Scientist: The target is MsrB, a peptide methionine sulfoxide reductase, which repairs oxidized methionine.

Target sequence: MSNEKESNDLTPEQRYVTQDHGTEPAYSGKYNDTKTEGSYNCVCCGVELFSSSSKFDSGTGWPSFWEPASDESVETQEDLTLGMKRIEVHCQNCQAHLGHVFPDGPQPTGLRYCINSVSLDLEPKNLEED

Starting minibinder sequence: SKEYYYLIQFVEEAGHGTLIRVIEFFMERYGVQGDPRLQRLLEKLRNDPNMSNEELREVKEEFKEFIFEYFRERGLLPPELNQ

Backbone model:
Amino acid sequence: MSNEKESNDLTPEQRYVTQDHGTEPAYSGKYNDTKTEGSYNCVCCGVELFSSSSKFDSGTGWPSFWEPASDESVETQEDLTLGMKRIEVHCQNCQAHLGHVFPDGPQPTGLRYCINSVSLDLEPKNLEED
Amino acid sequence: SKEYYYLIQFVEEAGHGTLIRVIEFFMERYGVQGDPRLQRLLEKLRNDPNMSNEELREVKEEFKEFIFEYFRERGLLPPELNQ
């Protein structure tokens, strides 16, 4: 398992989000407006976290998904900062911080995974016609 | 104190239904349940559950302005924003 080698290759912004639980500024991430089909993989360990098929425009300034790629892609944990509960989302494989999930998402799940672009690496489905 | 920045982040992250919760939380935490400007923002959100993203952004900007003014008037802003 190649876990800490990618930490040395991460940008300061990627490290701030995935390791230090930071949040990138709204509308600053490269995947906020992306329509490309493909897999959104963990920037730290490379496992698939979300599919473009669940991506939607939430109007919040962060890439948003209504479900993870699989039941084993992400884990959640309560975040009670200032007494307001949010549900933190992190990579199940390497524990990188990804963002939060909210119950204000679209059907079919009603969930919105609000994810930092810097935690993701998009693997396009069709770089050519394949 | 990082409370101001955290509240602003909550507002920015919120979708429509969550923004209702954030405004309600703010009103209870800071004792401003009767404020007519905040009540008007809540009414706008509650009466238009299919609000466009642009309209939602406008509500967020107005609420963030309220938060800034509220904290400034009470000396609660982070020191670097006290000008």
């Amino acid at each position: 398992m190649s876990n800490e080698k990618e930490s040395n290759d991460l940008t300061p912004e990627q490290r701030y989000v995935t390791q230090d639980h930071g949040t990138e500024p709204a509308y600053s991430g490269k995947y906020n407006d992306t329509k490309t089909e493909g897999s959104y993989n963990c920037v730290c360990c490379g496992v698939e976290l979300f599919s473009s098929s669940s991506k939607f425009d939430s109007g919040t300034g962060w890439p948003s998904f209504w479900e993870p790629a699989s039941d084993e892609s992400v884990e959640t944990q309560e975040d009670l900062t200032l007494g307001m509960k949010r549900i933190e989302v992190h990579c199940q494989n390497c524990q990188a911080h990804l963002g939060h999930v909210f119950p204000d998402g679209p059907q079919p799940t009603g969930l919105r995974y609000c994810i930092n672009s810097v935690s993701l690496d998009l693997e396009p489905k069709n770089l050519e016609e394949d | 104190s990082k409370e101001y920045y955290y509240l602003i982040q909550f507002v920015e992250e919120a979708g429509h239904g969550t923004l209702i919760r954030v405004i309600e939380f703010f009103m209870e935490r800071y004792g401003v349940q009767g404020d007519p400007r905040l009540q008007r923002l809540l009414e706008k959100l509650r009466n238009d559950p299919n609000m466009s993203n642009e309209e939602l952004r406008e509500v967020k900007e107005e609420f963030k302005e309220f938060i800034f003014e509220y904290f400034r008037e009470r000396g609660l802003l982070p020191p670097e924003l006290n000008q």

What does the site look like?

Colleague: The target presents R86, F102, R112 and C114 on strands, with loops supplying G59, W62, T81 through M84, and D104. The binder's first two helices lie against target L82 and M84, while the loop between them meets W62, F102, D104 and R112. All structures and binding effects here are computed estimates, untested by experiment.

Scientist: What would you expect from E12R/E13D/G17L?

Colleague: Expect weaker binding, so the starting design stays the baseline. In the binder's loop, D13 keeps the salt bridge to target R86 but loses the packing E13 had on W62 and F102, probably because it is shorter. Binder R12 only grazes W62, where E12 packed, and L17 hardly reaches target D104.

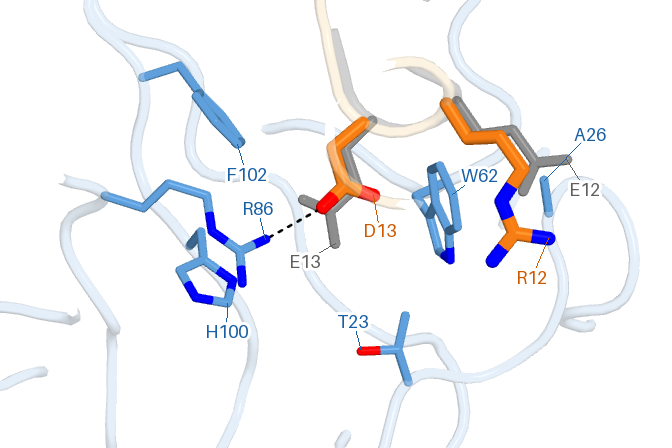
E13D and E12R near target W62, R86 and F102, with old side chains gray, new ones orange and target residues blue. Only one of the repeated predictions is pictured each time, with dashes for its possible hydrogen bonds; only those that persist from model to model count as bonds in the text.

Scientist: Predict the effect of E3M/Q9K/R57H on complex formation.

Colleague: It is predicted to be disfavoured, and the baseline stands. On binder helix 1, M3 and K9 keep their predecessors' contacts with target L82 and T23. Binder H57 loses a marginal touch on target Y27, and binder V22 leaves M84 as F10 gains F102. These shifts don't clearly explain the decline.

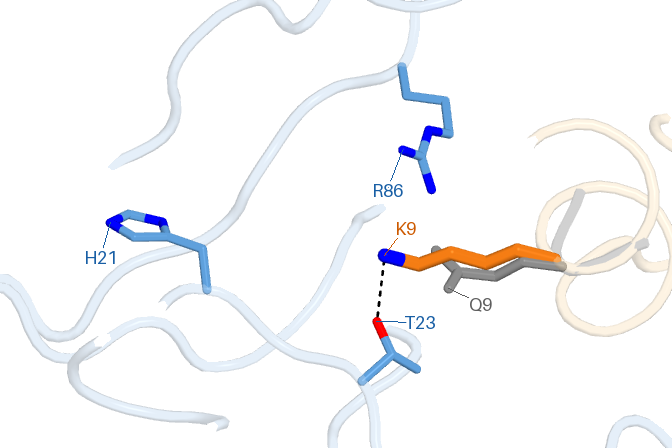
Q9K beside target H21, T23 and R86.

Scientist: What does F10Y/F25W do to affinity?

Colleague: It leaves predicted affinity about the same, so neither mutation is kept. Binder Y10 retains target M84 and R86, adding F102 and a hydrogen bond to the K85 backbone. W25, on helix 2, still covers target L82 and M84, but binder R29 loses its hydrogen bond to the L82 backbone. Gains and losses may cancel.

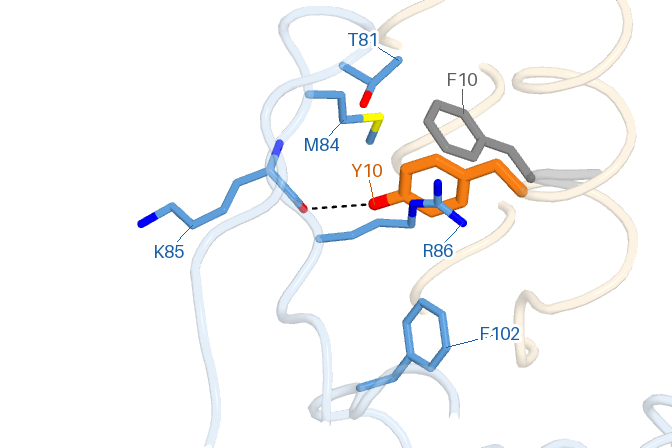
F10Y with target M84, K85, R86 and F102.

Scientist: Before I order F10Y/G15D, does it hurt binding?

Colleague: Yes, predicted binding suffers, and the baseline is unchanged. Binder Y10 now hydrogen bonds to the target's T81 backbone. In the loop, G15 made a backbone hydrogen bond to target D104; D15 loses it and puts a negative charge beside that aspartate. Repulsion is the likelier culprit, since the previous design tolerated Y10.

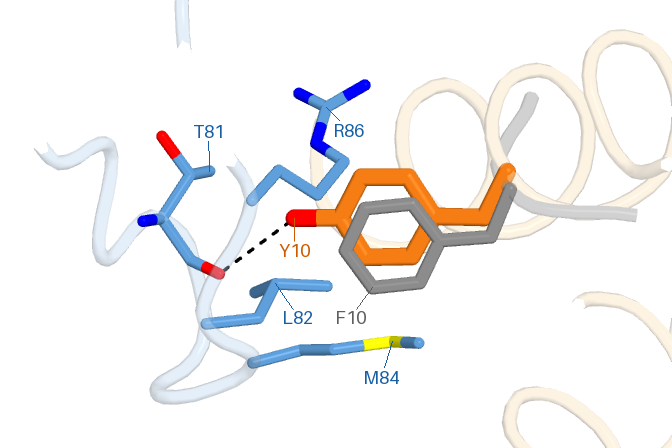
F10Y among target T81, L82, M84 and R86.

Scientist: Would E13P/A14V/G15A strengthen the grip?

Colleague: Yes, the predicted grip is stronger, and this becomes the baseline. Binder P13 gives up the salt bridge to target R86 but keeps the W62 and F102 packing and the backbone hydrogen bond to R112. V14 gains target F102, and A15 packs on D104 while preserving its backbone bond. Proline may stiffen the loop usefully, though this design can't apportion credit.

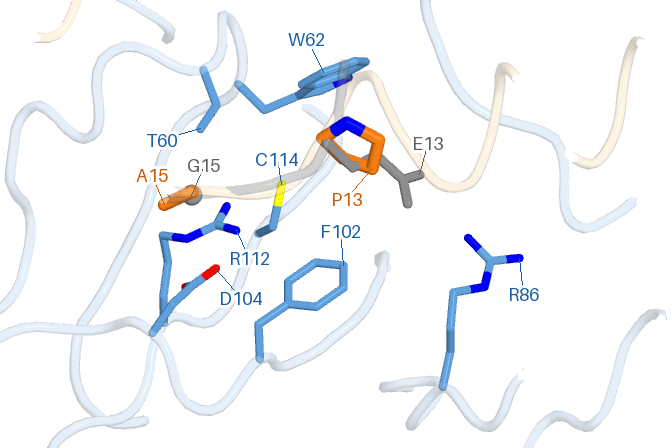
E13P and G15A near target W62, F102, D104 and R112.

Scientist: What should I expect from P13E/T18Q?

Colleague: Expect much weaker binding; the baseline holds. Binder E13 recovers the salt bridge to target R86 but sacrifices proline's rigidity. On helix 2, T18 hydrogen bonded to target D104, whereas the longer Q18 merely rests against P103 and D104. Either mutation could be costly.

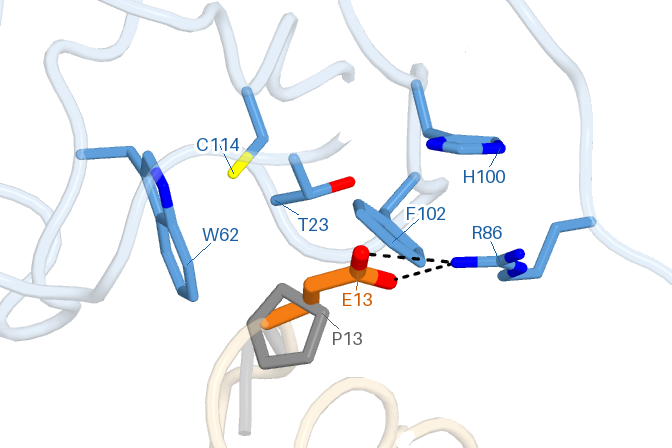
P13E beside target W62, R86 and F102.

Scientist: How would E12D/A15G/T18Q affect complex formation?

Colleague: It is predicted to be strongly disfavoured, so all three are dropped. No reliable bound arrangement emerges, leaving the new contacts unknown. The mutations alter the binder's E12, which lay against target W62, and both A15 and T18, which held D104, so they may loosen both ends of the loop.

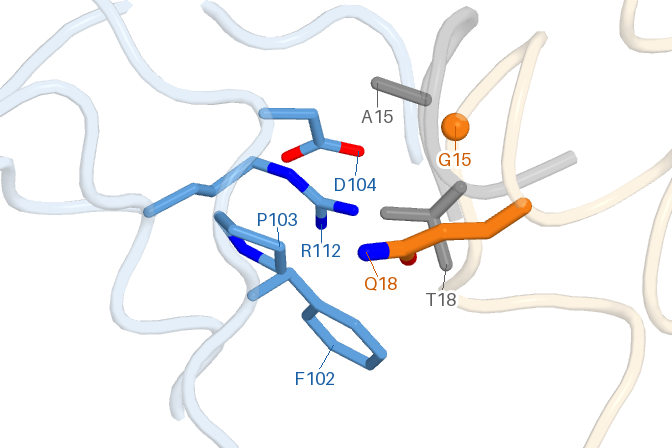
T18Q and A15G with target F102, P103, D104 and R112.

Scientist: And what does L7M/A15G/F66Y do to affinity?

Colleague: Predicted affinity hardly moves, and the baseline stays. Binder M7 only brushes target L82, where L7 packed, and position 66 on helix 4 makes no lasting contact either way. G15 loses alanine's packing on target D104 but keeps the backbone hydrogen bond, suggesting the methyl group is dispensable.

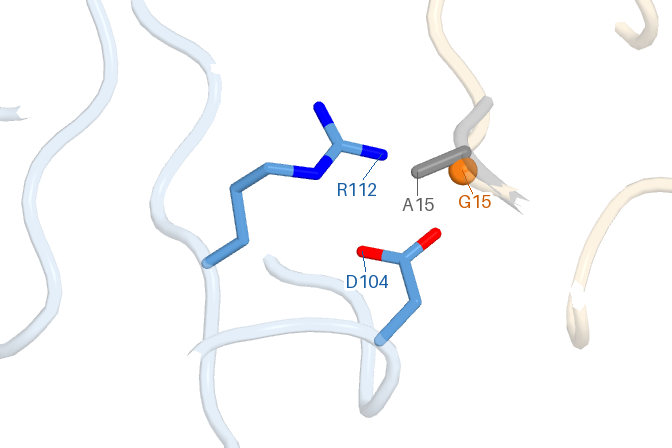
A15G beside target D104 and R112.

Scientist: Before P13E/A15G goes on the order sheet, does it hurt binding?

Colleague: Yes, predicted binding suffers badly, so we keep the baseline. Binder E13 again pairs with target R86 and packs on W62 and F102, and G15 still bonds to D104. Because A15G was just tolerated, losing proline is the likely cause. Its advantage may lie in loop shape, which contacts alone don't reveal.

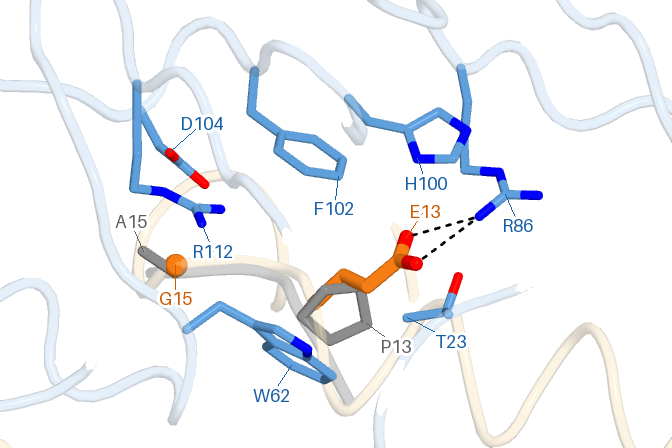
P13E and A15G with target W62, R86, F102 and D104.

Scientist: Would V14A/T18Q tighten the binder's hold?

Colleague: No, the modelled hold weakens, and neither is carried forward. Binder A14 loses valine's packing on target F102. Q18 reaches F102 but abandons threonine's hydrogen bond to D104, and binder A15 loses its hold on D104 too. That lost anchoring plausibly explains the drop.

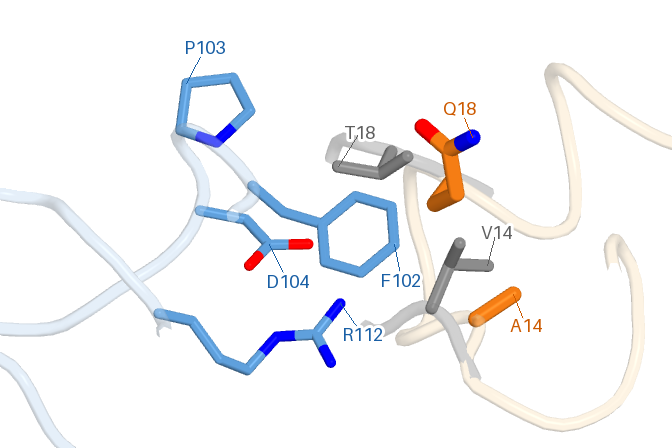
T18Q and V14A near target F102, D104 and R112.

Scientist: What would you expect with F10W/R29D/K60L?

Colleague: Expect far weaker binding, with no dependable pose, so the baseline remains. Binder F10 was nestled among target T81, L82, M84 and R86, where tryptophan may be too large. Aspartate cannot donate the side-chain hydrogen bond that binder R29 offered the L82 backbone. Binder K60 only skimmed target T60. The blame can't be divided.

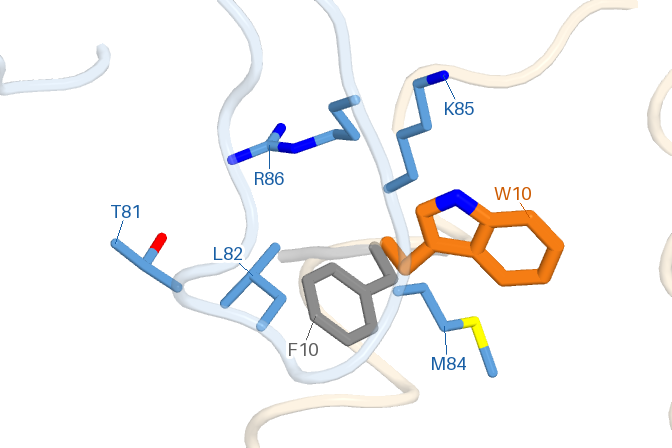
F10W with target T81, L82, M84 and R86.

Scientist: Predict what L7R/P13Q/R57E does to complex formation.

Colleague: It is predicted to be disfavoured, leaving the baseline in place. Binder R7 gains a hydrogen bond to the target's L82 backbone, and Q13 gains bonds to R86 and H100. However, binder E57 loses arginine's bond to target Y27, and binder F10 and F25 both slip off L82. The new polar contacts apparently don't repay these losses and the missing proline.

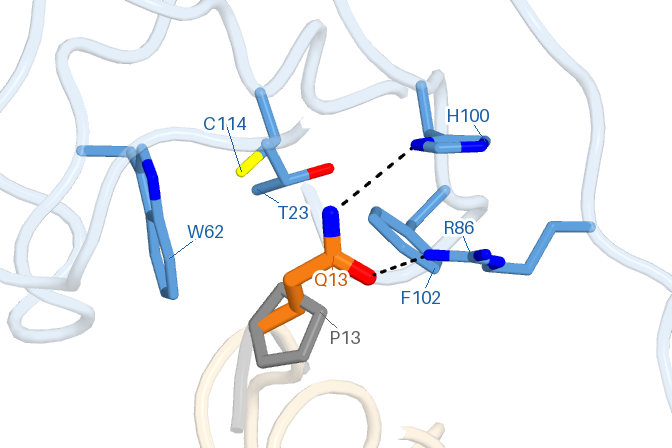
P13Q near target W62, R86, H100 and F102.

Scientist: What does V14A/A15G do to affinity?

Colleague: It raises predicted affinity, giving a new baseline. Binder A14 trades packing on target F102 for light touches on T60, D104 and R112, while G15 keeps its backbone bond to D104 but sheds its packing there. The contacts don't explain the gain; perhaps smaller neighbours let the proline loop settle more comfortably.

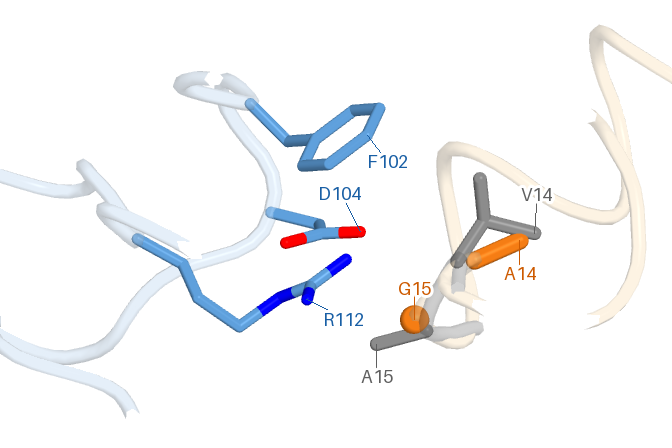
V14A and A15G beside target F102, D104 and R112.

Scientist: If I order Y6A/F25V/N53S, will binding suffer?

Colleague: Yes, severely in the prediction, so the baseline is retained. Binder A6 scarcely reaches target T81 and L82, which Y6 covered, and V25 keeps M84 but loses L82. S53, on helix 4, still meets target G59. Removing two aromatic rings from around an exposed leucine probably does the damage.

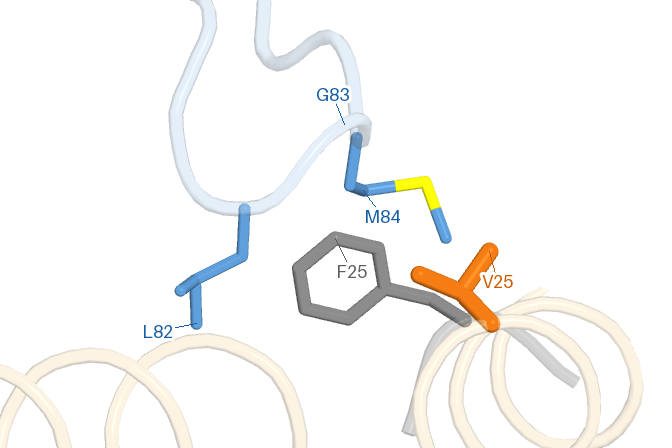
F25V with target L82, G83 and M84.

Scientist: Would F10N/A14R/G15Y strengthen the grip?

Colleague: No, the predicted grip is far weaker, with no trustworthy pose, and the baseline stays. Binder N10 replaces the ring that lay across target L82 and M84 with a small polar group. R14 and Y15 add bulk to the loop, and R14 could bring positive charge near target R112. Any of these might be responsible.

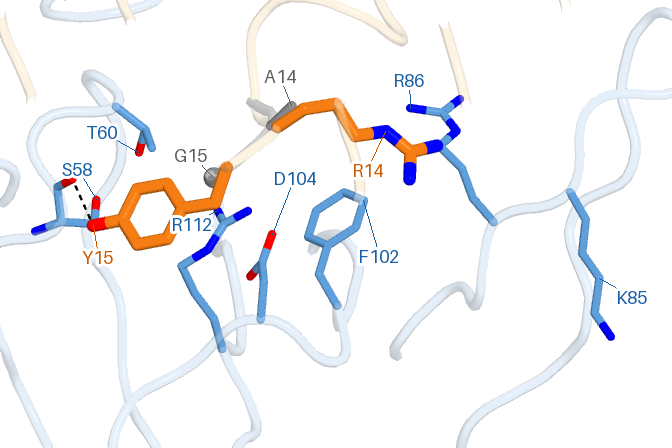
G15Y and A14R near target T60, F102, D104 and R112.

Scientist: What would you expect from Q9R/F25Q/R29I?

Colleague: Expect much weaker binding, so none is kept. Binder R9 gains a backbone hydrogen bond to target R86, but Q25 loses L82, and I29 shifts to G83 and M84, forfeiting arginine's bond to the L82 backbone. Binder F10 leaves L82 as well. Uncovering that leucine again seems costly.

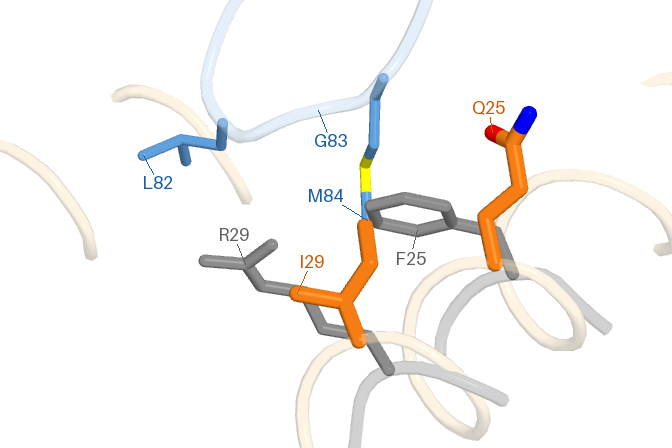
F25Q and R29I beside target L82, G83 and M84.

Scientist: Which design comes out best overall?

Colleague: The baseline reached through V14A/A15G: SKEYYYLIQFVEPAGHGTLIRVIEFFMERYGVQGDPRLQRLLEKLRNDPNMSNEELREVKEEFKEFIFEYFRERGLLPPELNQ

Those two mutations restore the starting residues, so it differs from the start only by E13P. That isolates the proline as the source of far better predicted binding, with a confidently modelled interface.

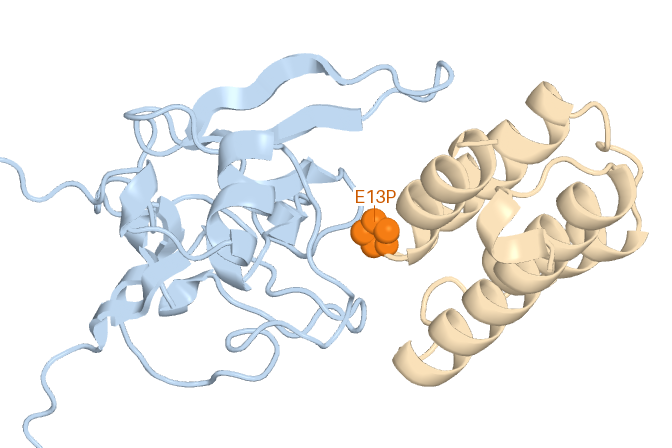
The final complex, with the target pale blue, the binder pale orange and the E13P side chain as orange spheres.

Scientist: So what does this target want from a binder?

Colleague: The predictions favour two anchors. One is a compact loop, with binder P13 against target W62 and F102 and its backbone bonded to R112. Proline beats glutamate there despite the lost salt bridge. Small A14 and G15 suit that loop, G15 and T18 hydrogen bond to target D104, and binder E12 rests on W62.

The other is a largely hydrophobic cover for target L82 and its neighbours, made by binder Y6, L7, F10 and F25, with R29 bonding to the L82 backbone. Tyrosine at 10 and tryptophan at 25 appear tolerable together.

The predictions argue against replacing the proline, placing negative charge beside target D104, crowding the loop, or swapping the aromatic rings for small or polar side chains. Every design with T18Q also fares worse. These warnings mostly rest on combined mutations, so they are less certain than the preference for P13.